Student: The target is the C-terminal domain of the Paenibacillus RNA polymerase alpha chain: MSLSTRDTLPLMSYIDIDRSLYPKSIHTLRLRTTRNPKSISRILNSLHDSNYVTIGDLMKASLTELLCLRNFGVTGQTIVIELLEAHAKSRV

The starting design is a 94-residue minibinder: SRRERRKLRRAIRRLRRLMRRGRALMRKLLREGKTPAGERSLRRLGRDVQRAQEVAAEIAQRWKSRNRDARRAAREAVAYHRAYRRALEAWEAQ

Here is the predicted structure of the unmutated complex.
């Protein structure tokens, strides 16, 4: 695997999510996805169990940090980016 | 294989050296506060954290699923990155 330069940066440095969402539960992210709900639940539960309980907790982490979690890999990174981008403001 | 185990051991040792140096830099950074010395320590810490992230990601991607030592090193890296964020928040609050 080849790391992108931004993979070591906090997600908030390149994904623009309204700060009003940061206090909300990580599970709020499932509201704008059409992926298999079972797969989404596995990813979100894994993040929650690792103390990423709010969207803000997740936004302060980096993709490389998440890769170190026990049951989290490249597929999880892809899903996290997709979930966050569905809520991002930079669609103009 | 024997080559892969040797590569893993070297990666874990490198990660642990970086984290030890980084924790020392976290303490130094907080002692120095918002001064030119503190800003220099912050830059050094940032570079070490980035290097540690890269090594930890390699360990996690290549070996975590099938090697207990790799999983342990990955857990240590998660704890280290959380410590870094706490130190940065504390320093910024000054």
């Amino acid at each position: 695997m080849s790391l992108s330069t931004r993979d070591t940066l906090p997600l908030m440095s390149y994904i623009d999510i309204d700060r009003s969402l940061y206090p909300k539960s990580i599970h709020t992210l499932r509201l704008r996805t059409t992926r298999n709900p079972k797969s989404i639940s596995r990813i979100l539960n894994s993040l929650h169990d690792s103390n990423y309980v709010t969207i803000g907790d997740l936004m302060k982490a980096s993709l490389t940090e998440l890769l170190c979690l026990r049951n989290f890999g490249v597929t999880g990174q892809t899903i996290v980016i997709e979930l966050l981008e569905a809520h991002a403001k930079s669609r103009v | 294989s024997r080559r892969e185990r040797r590569k893993l051991r070297r990666a874990i040792r490198r990660l642990r050296r970086l984290m030890r140096r980084g924790r020392a830099l976290m303490r130094k950074l907080l002692r120095e506060g918002k001064t030119p010395a503190g800003e220099r320590s912050l830059r050094r810490l940032g570079r070490d954290v980035q290097r540690a992230q890269e090594v930890a990601a390699e360990i996690a991607q290549r070996w975590k699923s099938r090697n207990r030592d790799a999983r342990r090193a990955a857990r240590e890296a998660v704890a280290y990155h959380r410590a870094y964020r706490r130190a940065l928040e504390a320093w910024e609050a000054q």

How does it sit?

Tutor: Every structure here is predicted, and every binding outcome is inferred from those predictions, not measured. On binder helix 2, Q50 and Q53 meet target T8, while E54, A57 and Q61 cover target M1, L3 and T64. The binder's loop residue K64 reaches the target backbone, and helix 3 lies across target E65, C68 and L69. Each trial mutates the best binder so far, the parent sequence.

Student: What is the expected effect of V to F at position 78 with R to M at position 85?

Tutor: They are expected to diminish binding. V78 rests against target C68 and L69, while R85 touches target K60 and forms a salt bridge with E65. The variant has no reliable pose, and neither mutation can be blamed alone.

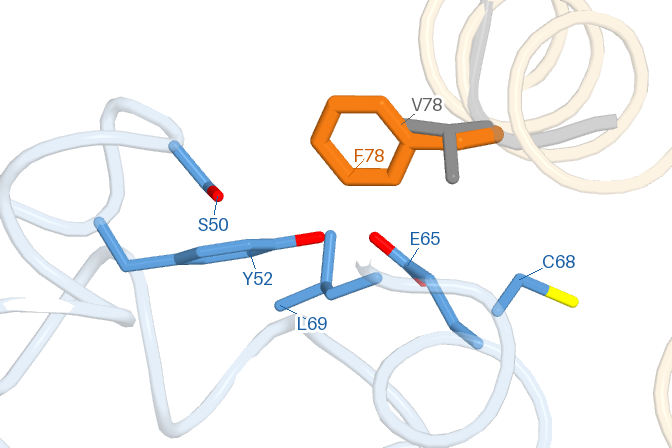
V to F at position 78, overlaid on the parent pose, with the old side chain gray, the new orange, and target residues including C68 and L69 blue. The close-ups each come from a single predicted structure, whose polar contacts are dashed; the text counts only contacts that most of the models share.

Student: Which way does affinity move with Q to Y at position 53?

Tutor: Downward, in the prediction. Q53 touches target T8 and hydrogen-bonds to S62. With tyrosine the placement becomes uncertain, perhaps because the ring cannot reproduce the amide's geometry.

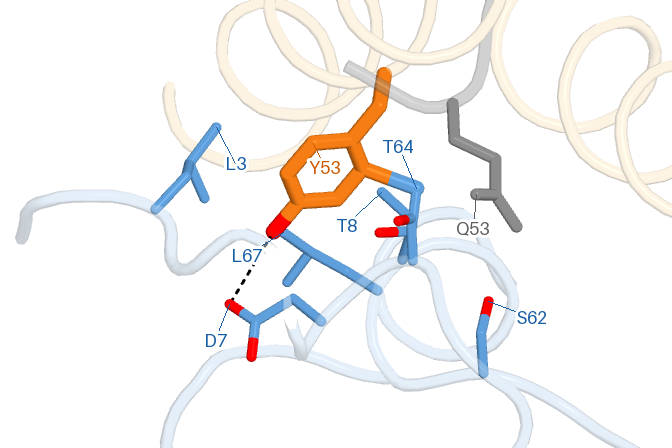
Q to Y at position 53, near target T8, S62 and T64.

Student: Does K to M at position 64 reduce the binder's hold?

Tutor: Yes, the predicted hold is reduced. Lysine donates hydrogen bonds to the backbone of target L67, L69 and F72. Methionine cannot, which may explain why no dependable pose emerges.

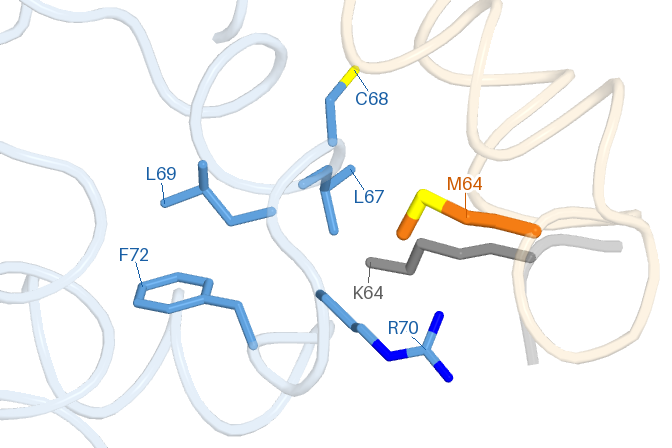
K to M at position 64, near target L67, L69 and F72.

Student: Is A to I at position 74 beneficial, detrimental or neutral?

Tutor: Detrimental, as modelled. Alanine sits against target C68, where branched isoleucine may not fit, though the variant's placement is too uncertain to tell.

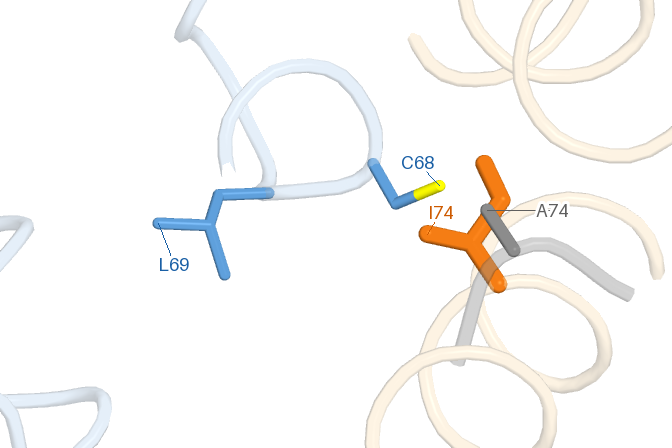
A to I at position 74, near target C68 and L69.

Student: Is R to Y at position 85 a downgrade?

Tutor: Yes, a predicted downgrade, without a settled pose. Tyrosine lacks the charge that pairs arginine with target E65, suggesting that this salt bridge matters.

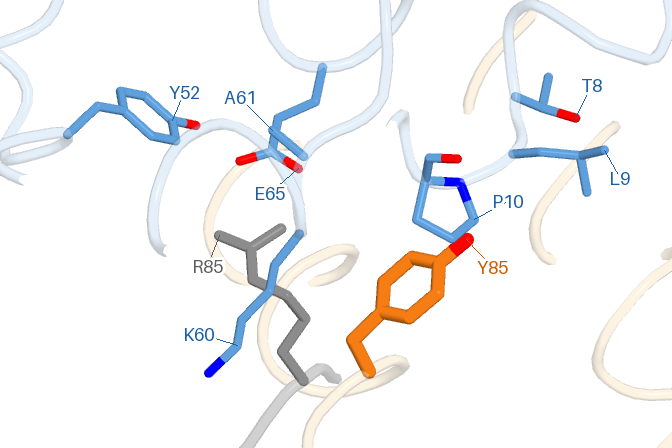
R to Y at position 85, near target K60 and E65.

Student: How does K to F at position 64 rank against the parent sequence?

Tutor: Below it in predicted binding, with no trustworthy placement. Like methionine, phenylalanine cannot supply lysine's hydrogen bonds. The starting design remains the parent sequence.

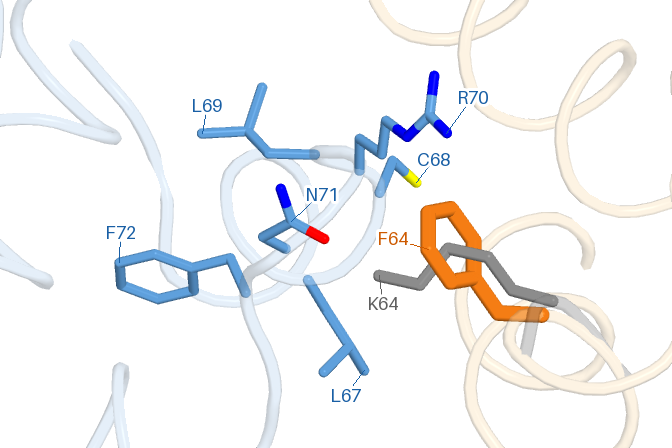
K to F at position 64, overlaid on the parent pose near target L67, L69 and F72.

Student: What should E to I at position 54 do?

Tutor: It is expected to enhance binding, and is carried forward. Glutamate touches target L3, whereas isoleucine meets T8, possibly suiting its methyl group. Binder Q50 gains a hydrogen bond to target T8, but some packing on target L3, L67 and K60 disappears, so the cause is unclear.

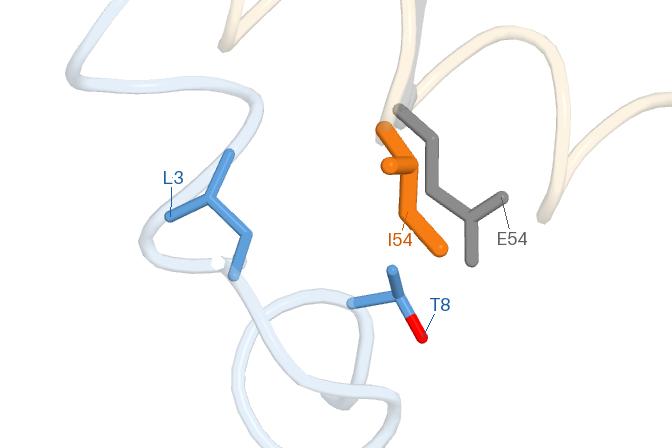
E to I at position 54, near target L3 and T8.

Student: Where does affinity go with H to Y at position 81?

Tutor: Sharply upward in the prediction, so Y81 joins the parent sequence. Both rings lie against target E65. Elsewhere, binder Q53 gains a hydrogen bond to the target's T8 backbone, binder R82 gains one to target Y52, and binder A60 regains target L67, although I54 and V78 lose packing. The larger ring may reseat the interface.

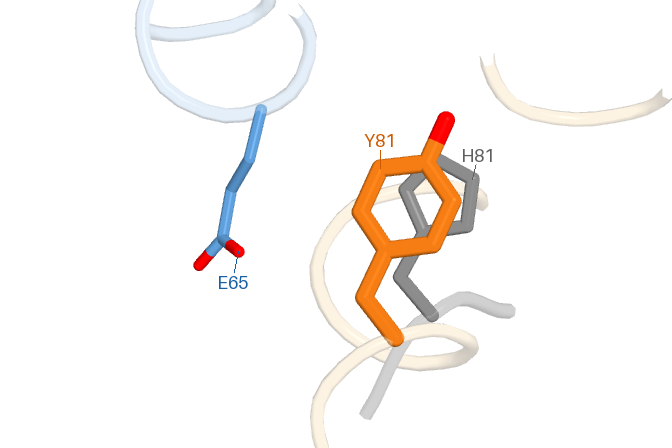
H to Y at position 81, beside target E65.

Student: Does Q to S at position 53 loosen the hold?

Tutor: Yes, the modelled hold is greatly reduced. Glutamine hydrogen-bonds to target S62, T64 and the T8 backbone. Serine merely touches T8, and is probably too short to bridge them.

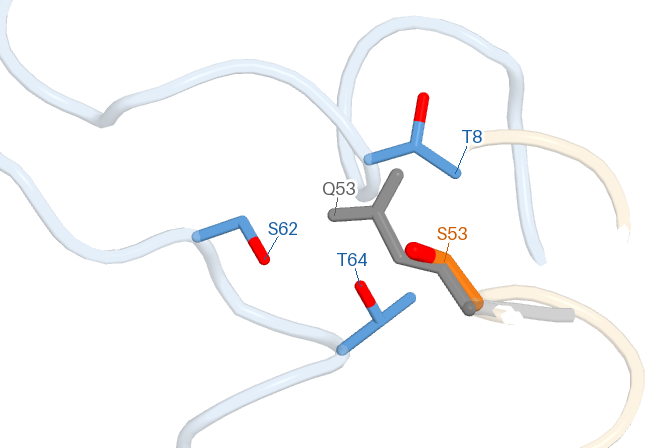
Q to S at position 53, near target T8, S62 and T64.

Student: Which label fits A to Q at position 57?

Tutor: Strongly detrimental, by prediction. Glutamine keeps alanine's contacts with target L3 and T64 and adds L67, so contacts alone do not explain it. Burying a larger, polar group may be costly.

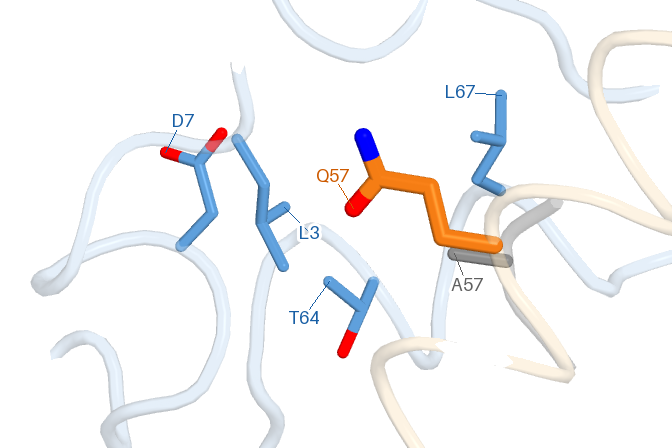
A to Q at position 57, near target L3, T64 and L67.

Student: Is Q to L at position 61 with Y to M at position 81 a downgrade?

Tutor: No, a predicted upgrade, and both are carried forward. Position 61 still meets target M1 and L67, position 81 still meets target E65, and binder V78 regains target C68. Leucine plausibly suits its nonpolar neighbours better than glutamine, but the mutations' contributions cannot be separated.

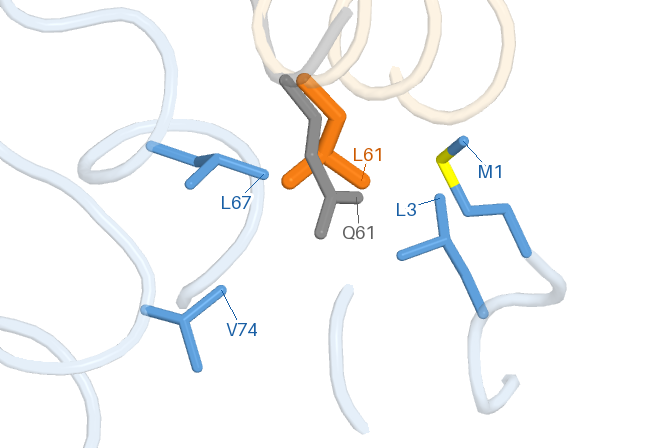
Q to L at position 61, near target M1 and L67.

Student: Where does L to M at position 61 rank?

Tutor: About level with the parent sequence in computed binding, so L61 stays. Both hydrophobic side chains cover target M1 and L67.

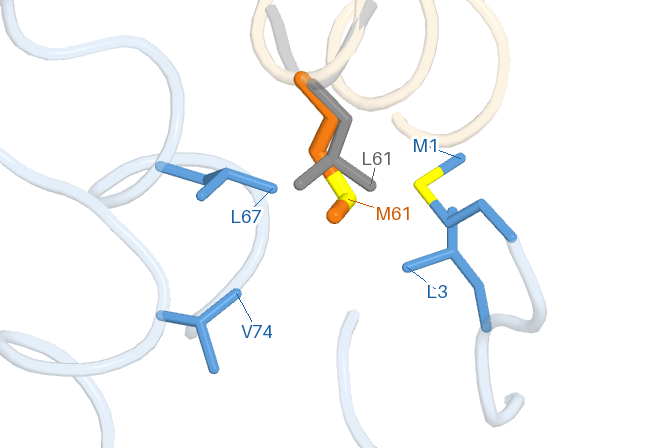
L to M at position 61, near target M1 and L67.

Student: What is expected from Q to I at position 53 with I to M at position 54?

Tutor: Diminished binding is expected. I53 lies against target T8 and T64 without glutamine's hydrogen bonds, while M54 reaches target L3, which I54 only grazes. The lost bonds are a likely cause, given the other mutations at 53, though this trial does not isolate them.

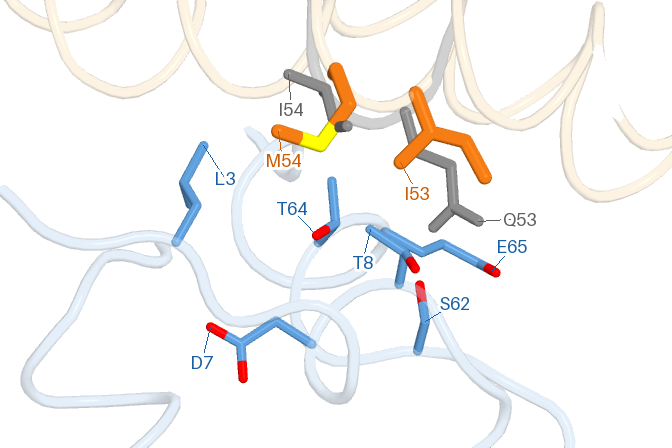
Q to I at position 53 and I to M at position 54, near target L3, T8 and T64.

Student: Which way does A to F at position 77 move affinity?

Tutor: Predicted affinity stays roughly put, and A77 remains. The ring rests on target C68, which alanine only brushes, but binder Q53 and R82 lose hydrogen bonds to target T64 and Y52, perhaps cancelling the gain.

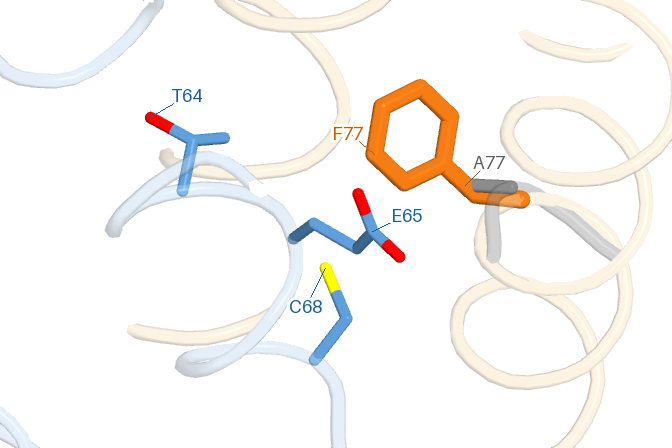
A to F at position 77, near target T64, E65 and C68.

Student: Does V to F at position 78 with R to Y at position 82 reduce the hold?

Tutor: Yes, the computed hold weakens. F78 keeps target L69 and trades C68 for Y52 and E65. Y82 makes no lasting contact, giving up arginine's hydrogen bonds to target Y52 and the S50 backbone. Either mutation could be responsible.

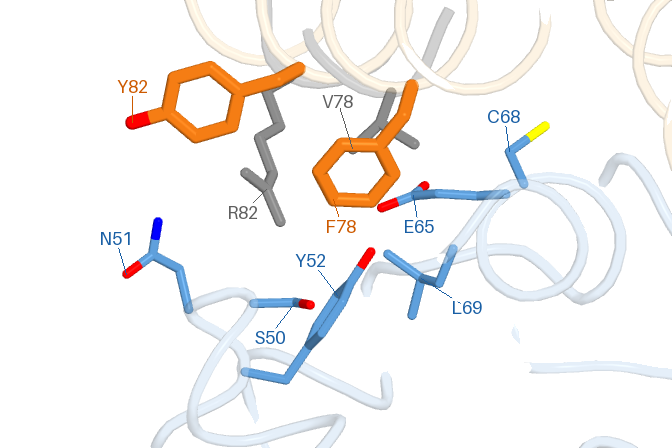
V to F at position 78 and R to Y at position 82, near target S50, Y52 and L69.

Student: How would you label R to M at position 71 with V to L at position 78?

Tutor: Neutral, as predicted, so neither is kept. M71 touches target R70 and removes a positive charge beside it, while L78 keeps target L69 and swaps C68 for E65. Any relief of repulsion brings no clear net gain.

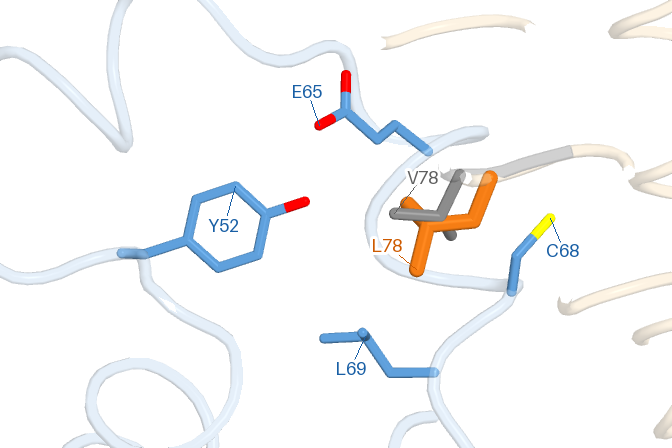
V to L at position 78, near target E65, C68 and L69.

Student: Is E to R at position 39 with I to D at position 54 a downgrade?

Tutor: No, essentially a lateral move in the prediction, leaving the parent sequence unchanged. Neither residue at 39 engages the target steadily, and D54, like I54, only skims target T8. Tolerating aspartate argues against charge removal alone explaining isoleucine's earlier benefit.

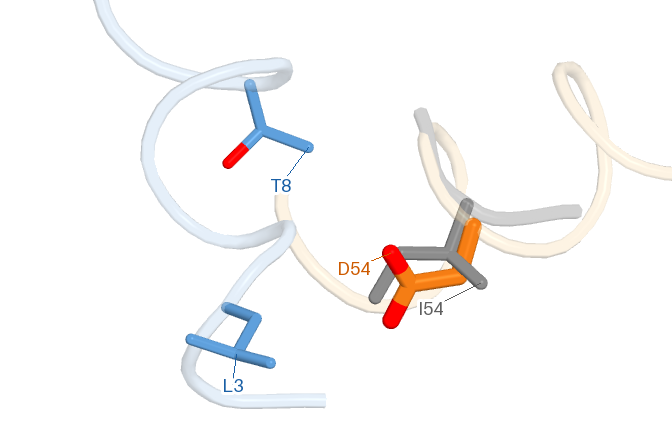
I to D at position 54, near target L3 and T8.

Student: Which design is best overall?

Tutor: The one with E to I at position 54, Q to L at position 61 and H to M at position 81, predicted to bind far better than the start: SRRERRKLRRAIRRLRRLMRRGRALMRKLLREGKTPAGERSLRRLGRDVQRAQIVAAEIALRWKSRNRDARRAAREAVAYMRAYRRALEAWEAQ

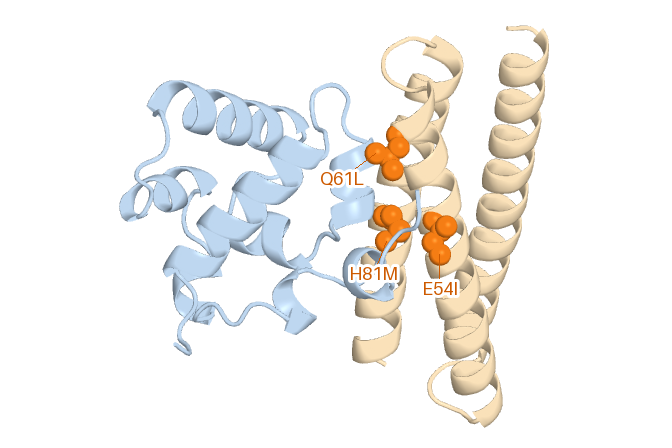
The final complex, with the target pale blue, the binder pale orange and the mutated side chains as orange spheres.

Student: What does this target want from a binder?

Tutor: The predictions favor long polar side chains as anchors: Q53 for target T8, S62 and T64, K64 for the backbone of target L67, L69 and F72, and R85 for target E65 and K60. R82, facing target S50 and Y52, probably helps too, although it is never mutated alone.

Between these anchors, they favor leucine or methionine at binder position 61, against target M1 and L67, and tyrosine at 81, against target E65, with methionine there also doing well alongside L61. Alanine suits binder positions 57 and 74, and valine, or possibly leucine, suits 78. They argue against enlarging those two alanines or trading the anchors' hydrogen bonds for hydrophobic bulk.